The binder covers a surface strand and the neighbouring loops of a bacterial cupin type-2 domain-containing protein. This patch offers backbone groups available for hydrogen bonding, with hydrophobic side chains and some charged ones around them.

Target sequence: MSILSIESSFIQIRDYIEYPSLGILSKVLLKDCNCQYTLFCLAEGTKISEHTANRNAIINVLEGEGLLILEEKKITLIQGIFAVIPSNAPHSLHAHTNLSFLLTLSANS

The starting design, a 92-residue minibinder: GSKELEEIFKDPEKAAKFLAEMAKKYKMFSKKRAKIILEAAKEGDVEVEQDKNYLAINFIADGMEQQMIIADFLIPAHAIPYGAAKIIAKRR

Backbone model:
């Protein structure tokens, strides 16, 4: 279930940003057969350990600061960063402040 | 062991209480968030995913699929990349 569909075309993402006291809260904004668009809200200090995914991922940072390590590259996450994580590329993430971003997962190549 | 856990998750209200207690133990939930999860469980809209390295609570609230994750920093996640991958890339 998601709040966006063919019949509902927009939201203000900022209204959905909500930081847990600990860990991660995510909200699926839109999901179709090819893609999933999920708002991620990380509490300050949260780390996501190195891993891979079988889908391409795009991170759009909405607010906060963090660090994305992608295949040994260090990418500073700040508002406005658009980062592409190819499928099967090892990556890890650390939230230095409360950090929110839109995560887009696409199913095909 | 696992049969007791399965029986708890067959009853949405018992599952919600179990999840709320777990979330409070790890201090990850506000009173508001705990209430939201309890409401979702009463409607059967809660699912728990467990792994060696994380606990994820999947629920539906405000018309959205939502997930609370208490992982990586409570368990040495650098040792198990598969758990983190399931958190970010999972489809189910």
């Amino acid at each position: 279930m998601s709040i966006l569909s063919i019949e509902s075309s927009f939201i203000q993402i900022r209204d959905y940003i909500e930081y847990p006291s600990l860990g991660i809260l995510s909200k699926v904004l839109l999901k179709d057969c090819n893609c999933q668009y999920t708002l991620f809200c990380l509490a300050e200090g949260t780390k996501i350990s190195e891993h891979t995914a079988n889908r391409n991922a795009i991170i759009n940072v909405l607010e906060g600061e963090g660090l994305l390590i992608l295949e040994e590259k260090k990418i500073t996450l700040i508002q406005g960063i658009f980062a592409v994580i190819p499928s099967n590329a090892p990556h890890s993430l650390h939230a230095h402040t409360n950090l929110s971003f839109l995560l887009t997962l696409s199913a095909n190549s | 062991g696992s049969k007791e856990l399965e029986e708890i998750f067959k009853d949405p209200e018992k599952a919600a209480k179990f999840l709320a207690e777990m979330a409070k133990k790890y201090k990850m939930f506000s009173k508001k968030r705990a209430k939201i999860i309890l409401e979702a469980a009463k409607e059967g809209d809660v699912e728990v995913e467990q792994d060696k390295n994380y606990l994820a609570i999947n629920f539906i609230a405000d018309g959205m699929e939502q997930q609370m994750i208490i992982a990586d920093f409570l368990i040495p996640a650098h040792a198990i990349p598969y758990g983190a991958a399931k958190i970010i890339a999972k489809r189910r």

Every structure here, like every rise, fall or lack of change in binding, is computed rather than measured.

At the start, the binder's third strand lies alongside the target's strand, with binder E65, Q67 and I69 making backbone hydrogen bonds to target V28, S26 and I24. Binder M64 and M68 add hydrophobic contact, the loop carrying binder K27 and M28 reaches target S21, and binder R33 forms a salt bridge with target E18. Each mutant is made from the running best, initially this design, and compared with it. All changes are in the binder.

Mutant I69R has a predicted affinity for the target similar to that of the running best. Arginine keeps both the third strand's backbone hydrogen bond to target I24 and the side-chain contact with it, perhaps because its long aliphatic stem can stand in for isoleucine. Elsewhere, binder M28 loses contact with target L22. The starting design remains the running best.

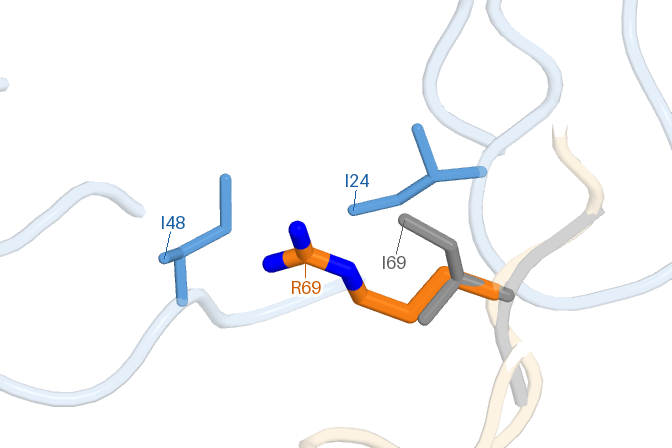
I69R beside target I24 and I48, with the old side chain in gray, the new one in orange and target residues in blue. Here and below, any dashes link polar atoms that lie close in one sampled model; the text follows the consensus of the predictions, so the two can differ.

The thing to know about G63N is that it is predicted to weaken the interaction greatly. Binder G63 sits in the loop just before the third strand, brushing target M1, S2 and I3. With asparagine there, the binder cannot be placed reliably on the target. Glycine may allow a backbone shape or a close approach that a larger residue disrupts. The change is dropped.

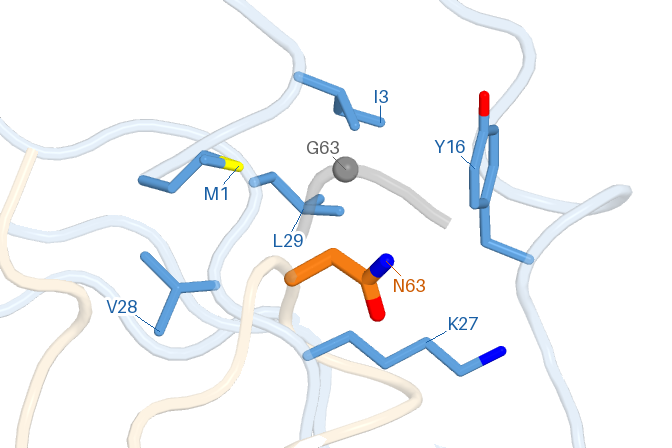
G63N laid onto the earlier design's pose, with target M1, I3, Y16, K27, V28 and L29.

Predicted affinity for P81N is improved. Neither proline nor asparagine at this loop position makes a lasting target contact, but the binder settles differently: its L74 now rests against target K47 and S49, and its I75 against target I24. Removing proline's backbone restriction plausibly lets the loop fit the surface better, so the benefit appears indirect. P81N is carried forward.

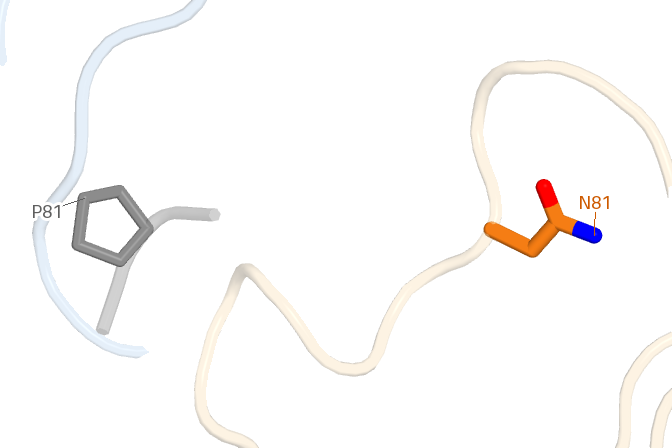
P81N, with the old binder laid onto the new pose and no target residue near enough to draw.

Against the running best, D72P is computed to be about equivalent. This loop position has no consistent contact with the target before or after. Nearby, binder I75 trades its packing against target T46 for packing against target K47, which may be an even exchange. The running best keeps D72.

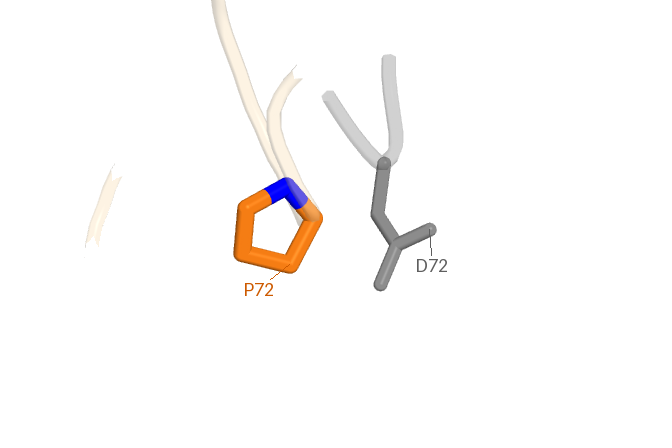
D72P, with no target residue close enough to show.

The binding call for E65P is no predicted change. Proline in the third strand retains the backbone hydrogen bond and side-chain contact with target V28, while giving up the salt bridge to target K31. This suggests that the charge pair adds little, as is common for salt bridges exposed to water. The change is not kept.

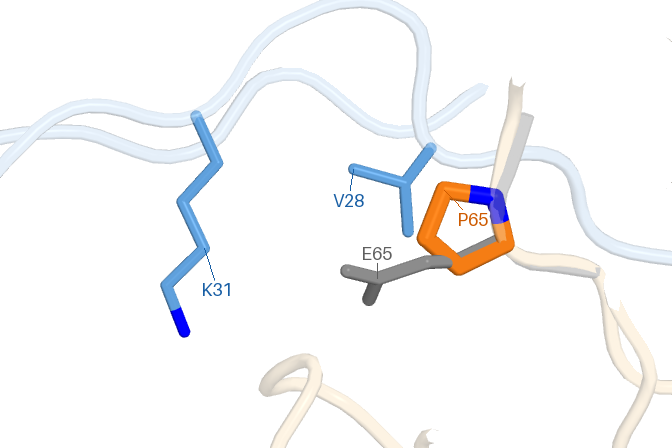
E65P with target V28 and K31.

The modelled outcome of P76L is a large loss of binding. The loop proline only grazes target S49, and leucine finds no stable contact, but its neighbours suffer. Binder L74 no longer rests on target S49, binder I75 loses its backbone hydrogen bond to target K47, and binder A77 loses its bond to target S49. This proline probably holds the loop in the shape those contacts need, and it stays.

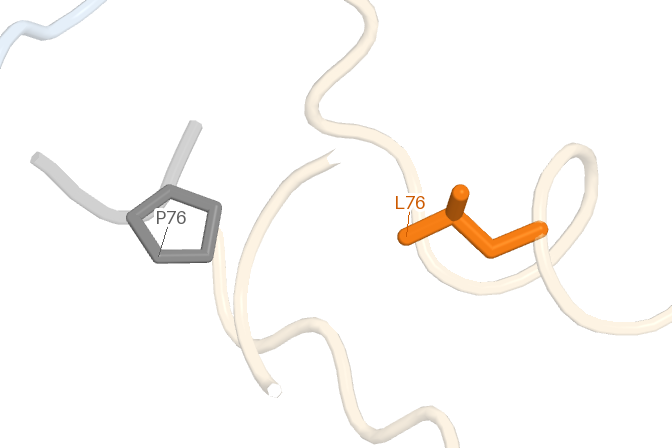
P76L, with the old binder laid onto the new pose and no target residue within drawing range.

Mutant A84L shows computed affinity similar to the running best. Alanine, in the binder's fourth helix, makes only glancing contact with target K31, and leucine establishes nothing steady in its place. Extra hydrophobic bulk generally helps only when it finds a surface to bury against. Alanine is retained.

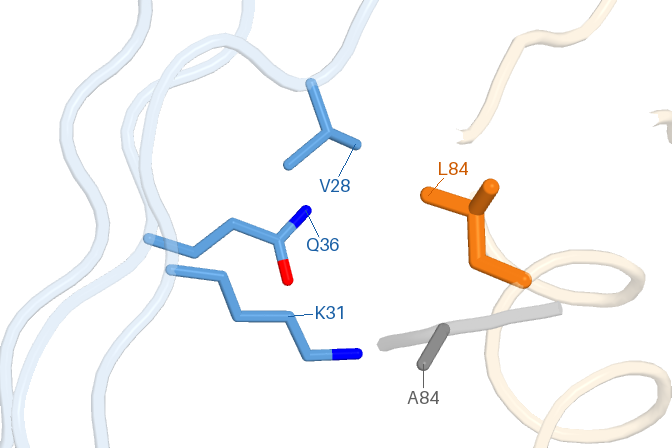
A84L with target V28, K31 and Q36.

The thing to know about M64Y is that it leaves the predicted interaction about as strong as before. In the third strand, methionine lies against target Y16 and K27. Tyrosine preserves those contacts and also reaches target S2 and I3. The site evidently has room for a ring, but the wider contact brings no clear advantage, so M64 stays.

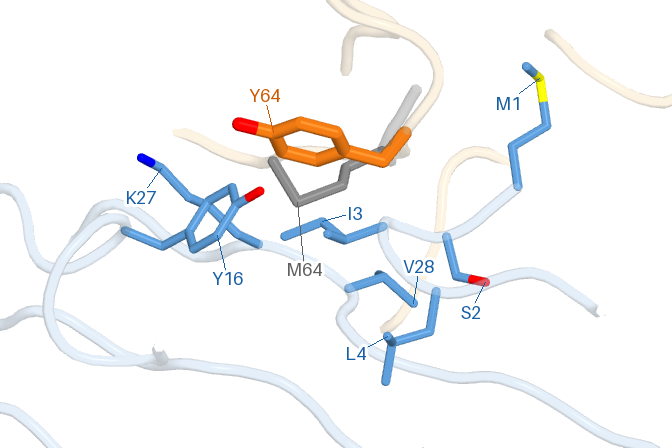
M64Y among target residues including S2, I3, Y16 and K27.

Expected affinity for Q67H is compromised. Glutamine and histidine make the same backbone hydrogen bond from the middle of the third strand to target S26, so the contacts do not explain the loss. Keeping a backbone bond does not guarantee that a side chain is interchangeable. The change is set aside.

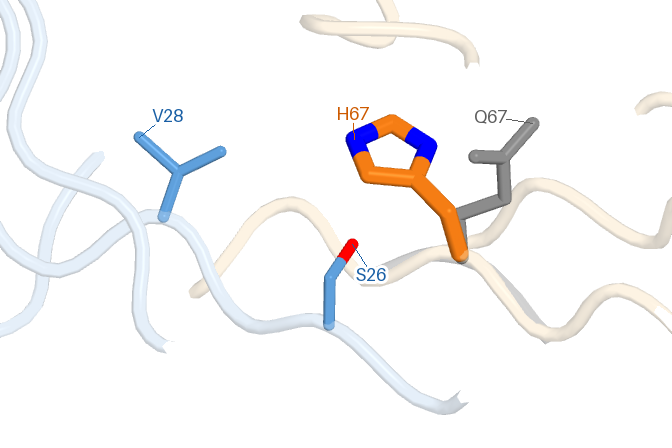
Q67H with target S26 and V28.

Compared with the running best, Q66K+I69M is predicted to bind more weakly. Both changes lie in the third strand. Lysine still leans on target K27, but now brings like charges together, while methionine keeps the backbone bond to target I24 and loses the side-chain packing. The binder shifts, and its I75 loses contact with target T46 and backbone bonds to target K47 and S49. Repulsion, poorer packing or both could be responsible. Neither change is kept.

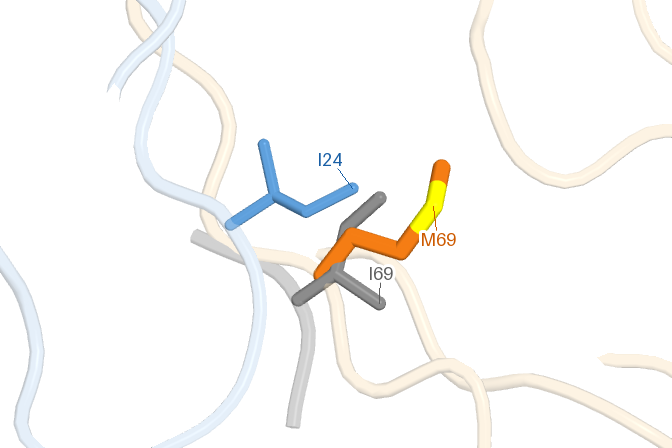
I69M, from Q66K+I69M, with target I24.

The binding call for F59Y+D72E is a predicted gain. Tyrosine in the second strand skims target L25, much as phenylalanine does, and the longer glutamate in the loop just reaches target L22, where aspartate has no regular contact. Binder M68 gains packing against target P20, while binder M28 loses a backbone hydrogen bond to target S21. Because the changes arrive together, neither can take the credit alone. Both join P81N in the running best.

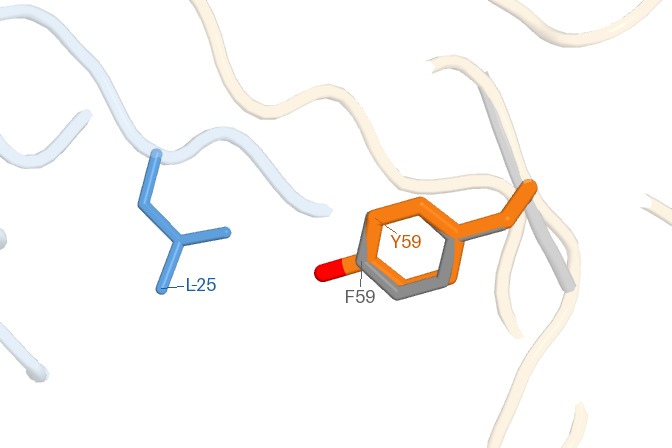
F59Y, from F59Y+D72E, with target L25.

The computed outcome of D62S is a loss of binding. Aspartate, in the loop leading into the third strand, lightly contacts target I3, and serine does not maintain that touch. Farther away, binder M28 regains its bond to target S21 but comes off target L22. Aspartate may help set the loop's shape, though these small differences leave the cause uncertain. D62 stays.

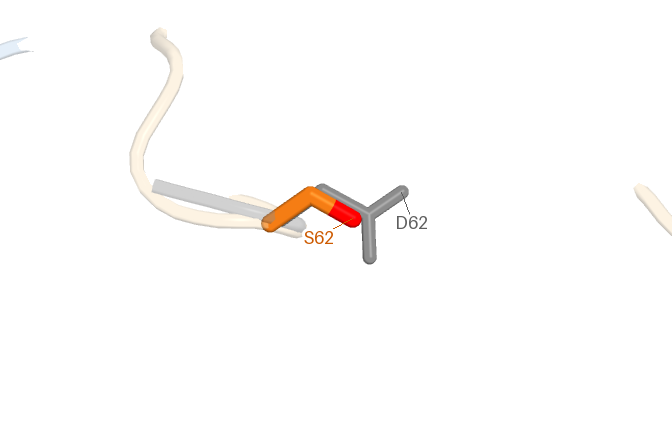
D62S, with no target residue near enough to draw.

Mutant Q67H, now made with F59Y+D72E present, has lower predicted affinity than the running best. The backbone bond to target S26 again survives, but this time binder M28 loses contact with target L22, and binder M68 with target P20. Since histidine also does worse without those losses, they are unlikely to be the whole explanation. Glutamine may simply suit this strand position better, and it is retained.

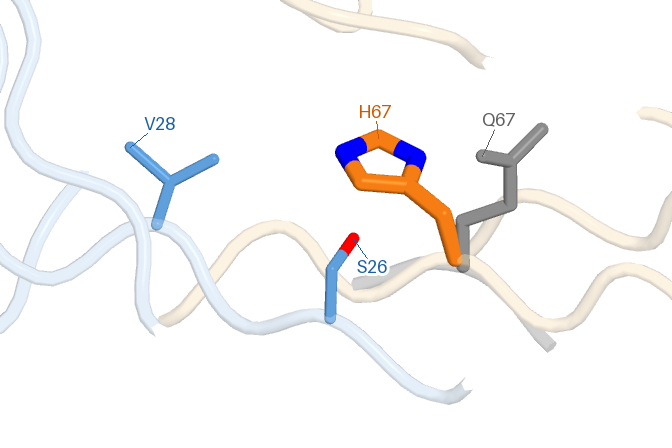
Q67H in the design carrying F59Y+D72E, with target S26 and V28.

The thing to know about M28S is that it leaves modelled binding essentially alone. Serine in this loop makes a backbone hydrogen bond to target S21 but lacks methionine's hydrophobic contact with target L22. As the I69R mutant also suggests, that contact seems dispensable. The running best is unchanged.

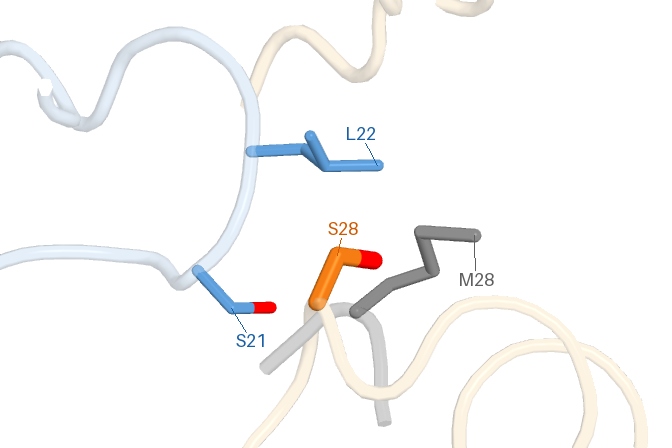
M28S with target S21 and L22.

Predicted affinity for G63I is severely compromised. A bulky, branched side chain replaces the glycine that skirts target M1, S2 and I3, and no dependable arrangement of the complex emerges. Polar asparagine and hydrophobic isoleucine fare alike, which points to size or backbone geometry as the likely constraint. Glycine stays.

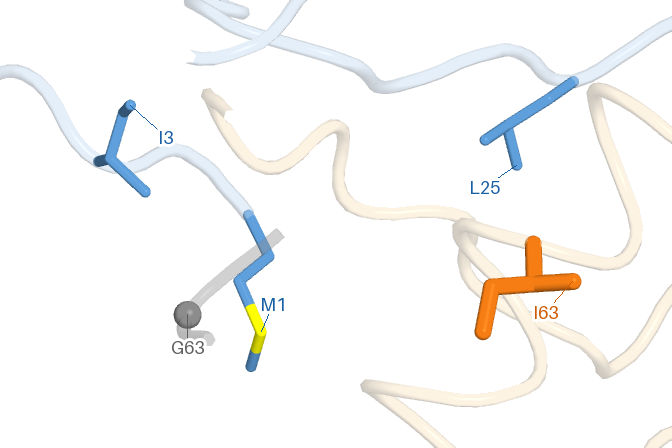
G63I laid onto the earlier design's pose, with target M1, I3 and L25.

Against the running best, A71L is expected to bind more weakly. Alanine and leucine both make only marginal contact with target L22 from the loop after the third strand, so the contacts offer no explanation. The larger side chain might hinder the loop's preferred shape. The change is dropped.

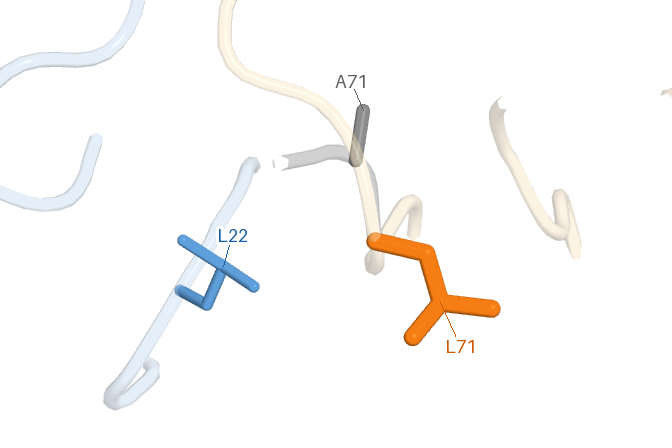
A71L with target L22.

The binding call for K27T is a predicted loss. Binder K27 makes a backbone hydrogen bond from its loop to target S21, whereas threonine merely brushes that residue. Binder M28 picks up a bond to the same serine, apparently without making up the difference. Threonine branches close to the backbone and may alter how the loop sits. Lysine is kept.

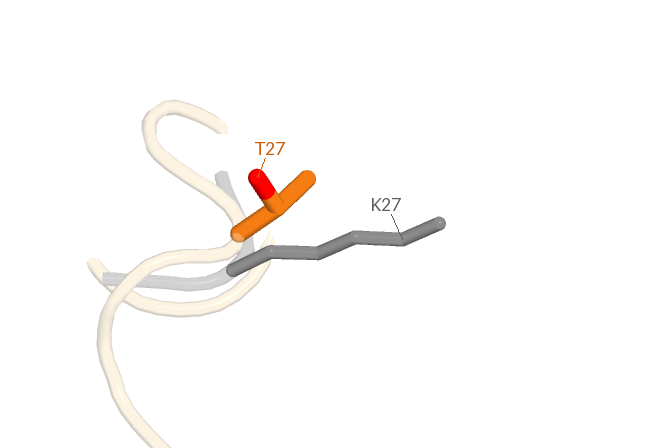
Binder K27T, with no target residue close enough to show.

The modelled outcome of F73G is a gain in binding. Phenylalanine at this loop position only grazes target G45 and K47, and glycine keeps a faint contact with the latter. No new contact accounts for the gain. Shedding a little-used ring, or freeing the backbone, may help binder L74 and I75 settle against the target. F73G is carried forward.

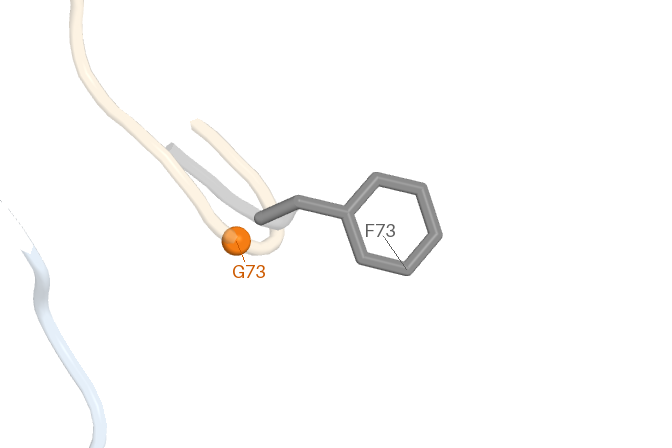
F73G, with no target residue within drawing range.

The best design overall is F59Y+D72E+F73G+P81N. It is predicted to bind far better than the starting design, and its interface is modelled with confidence.

Its sequence: GSKELEEIFKDPEKAAKFLAEMAKKYKMFSKKRAKIILEAAKEGDVEVEQDKNYLAINYIADGMEQQMIIAEGLIPAHAINYGAAKIIAKRR

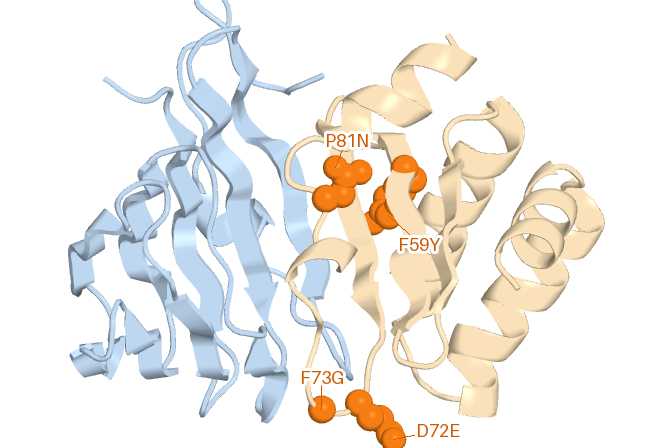
The whole final complex, with the target pale blue, the binder pale orange and the side chains that differ from the start as orange spheres.

Against this target, the predictions favor a binder that pairs a strand with target I24, S26 and V28, here through the backbone of binder positions 69, 67 and 65. On the binder, position 64 suits a large side chain, methionine or tyrosine, and M68 supplies hydrophobic cover for target P20 and L25. Binder position 67 prefers glutamine to histidine, 69 accepts isoleucine or arginine, both of which lie against target I24, and 65 can do without its charge. Alongside, binder K27 bonds to target S21 and is favored over threonine, while binder R33 pairs with target E18.

The predictions also favor a loop that extends the interface. Binder L74 lies along target K47, I48 and S49, and binder I75 and A77 make backbone hydrogen bonds to that stretch. Binder I80 presents an aliphatic side chain to target I24, F40 and I48, and binder Y82 an aromatic one to target F40, L103 and L105, although alternatives at these positions are untested. The favorable changes all lie where direct contact is faint or absent: glycine at binder 73, asparagine at 81, and tyrosine at 59 together with glutamate at 72.

Above all, the predictions argue against replacing binder G63 or P76, which scarcely meet the target yet appear to position the residues that do. They also disfavor serine at binder 62, leucine at 71, and the combination of methionine at 69 with a lysine at 66 that faces target K27.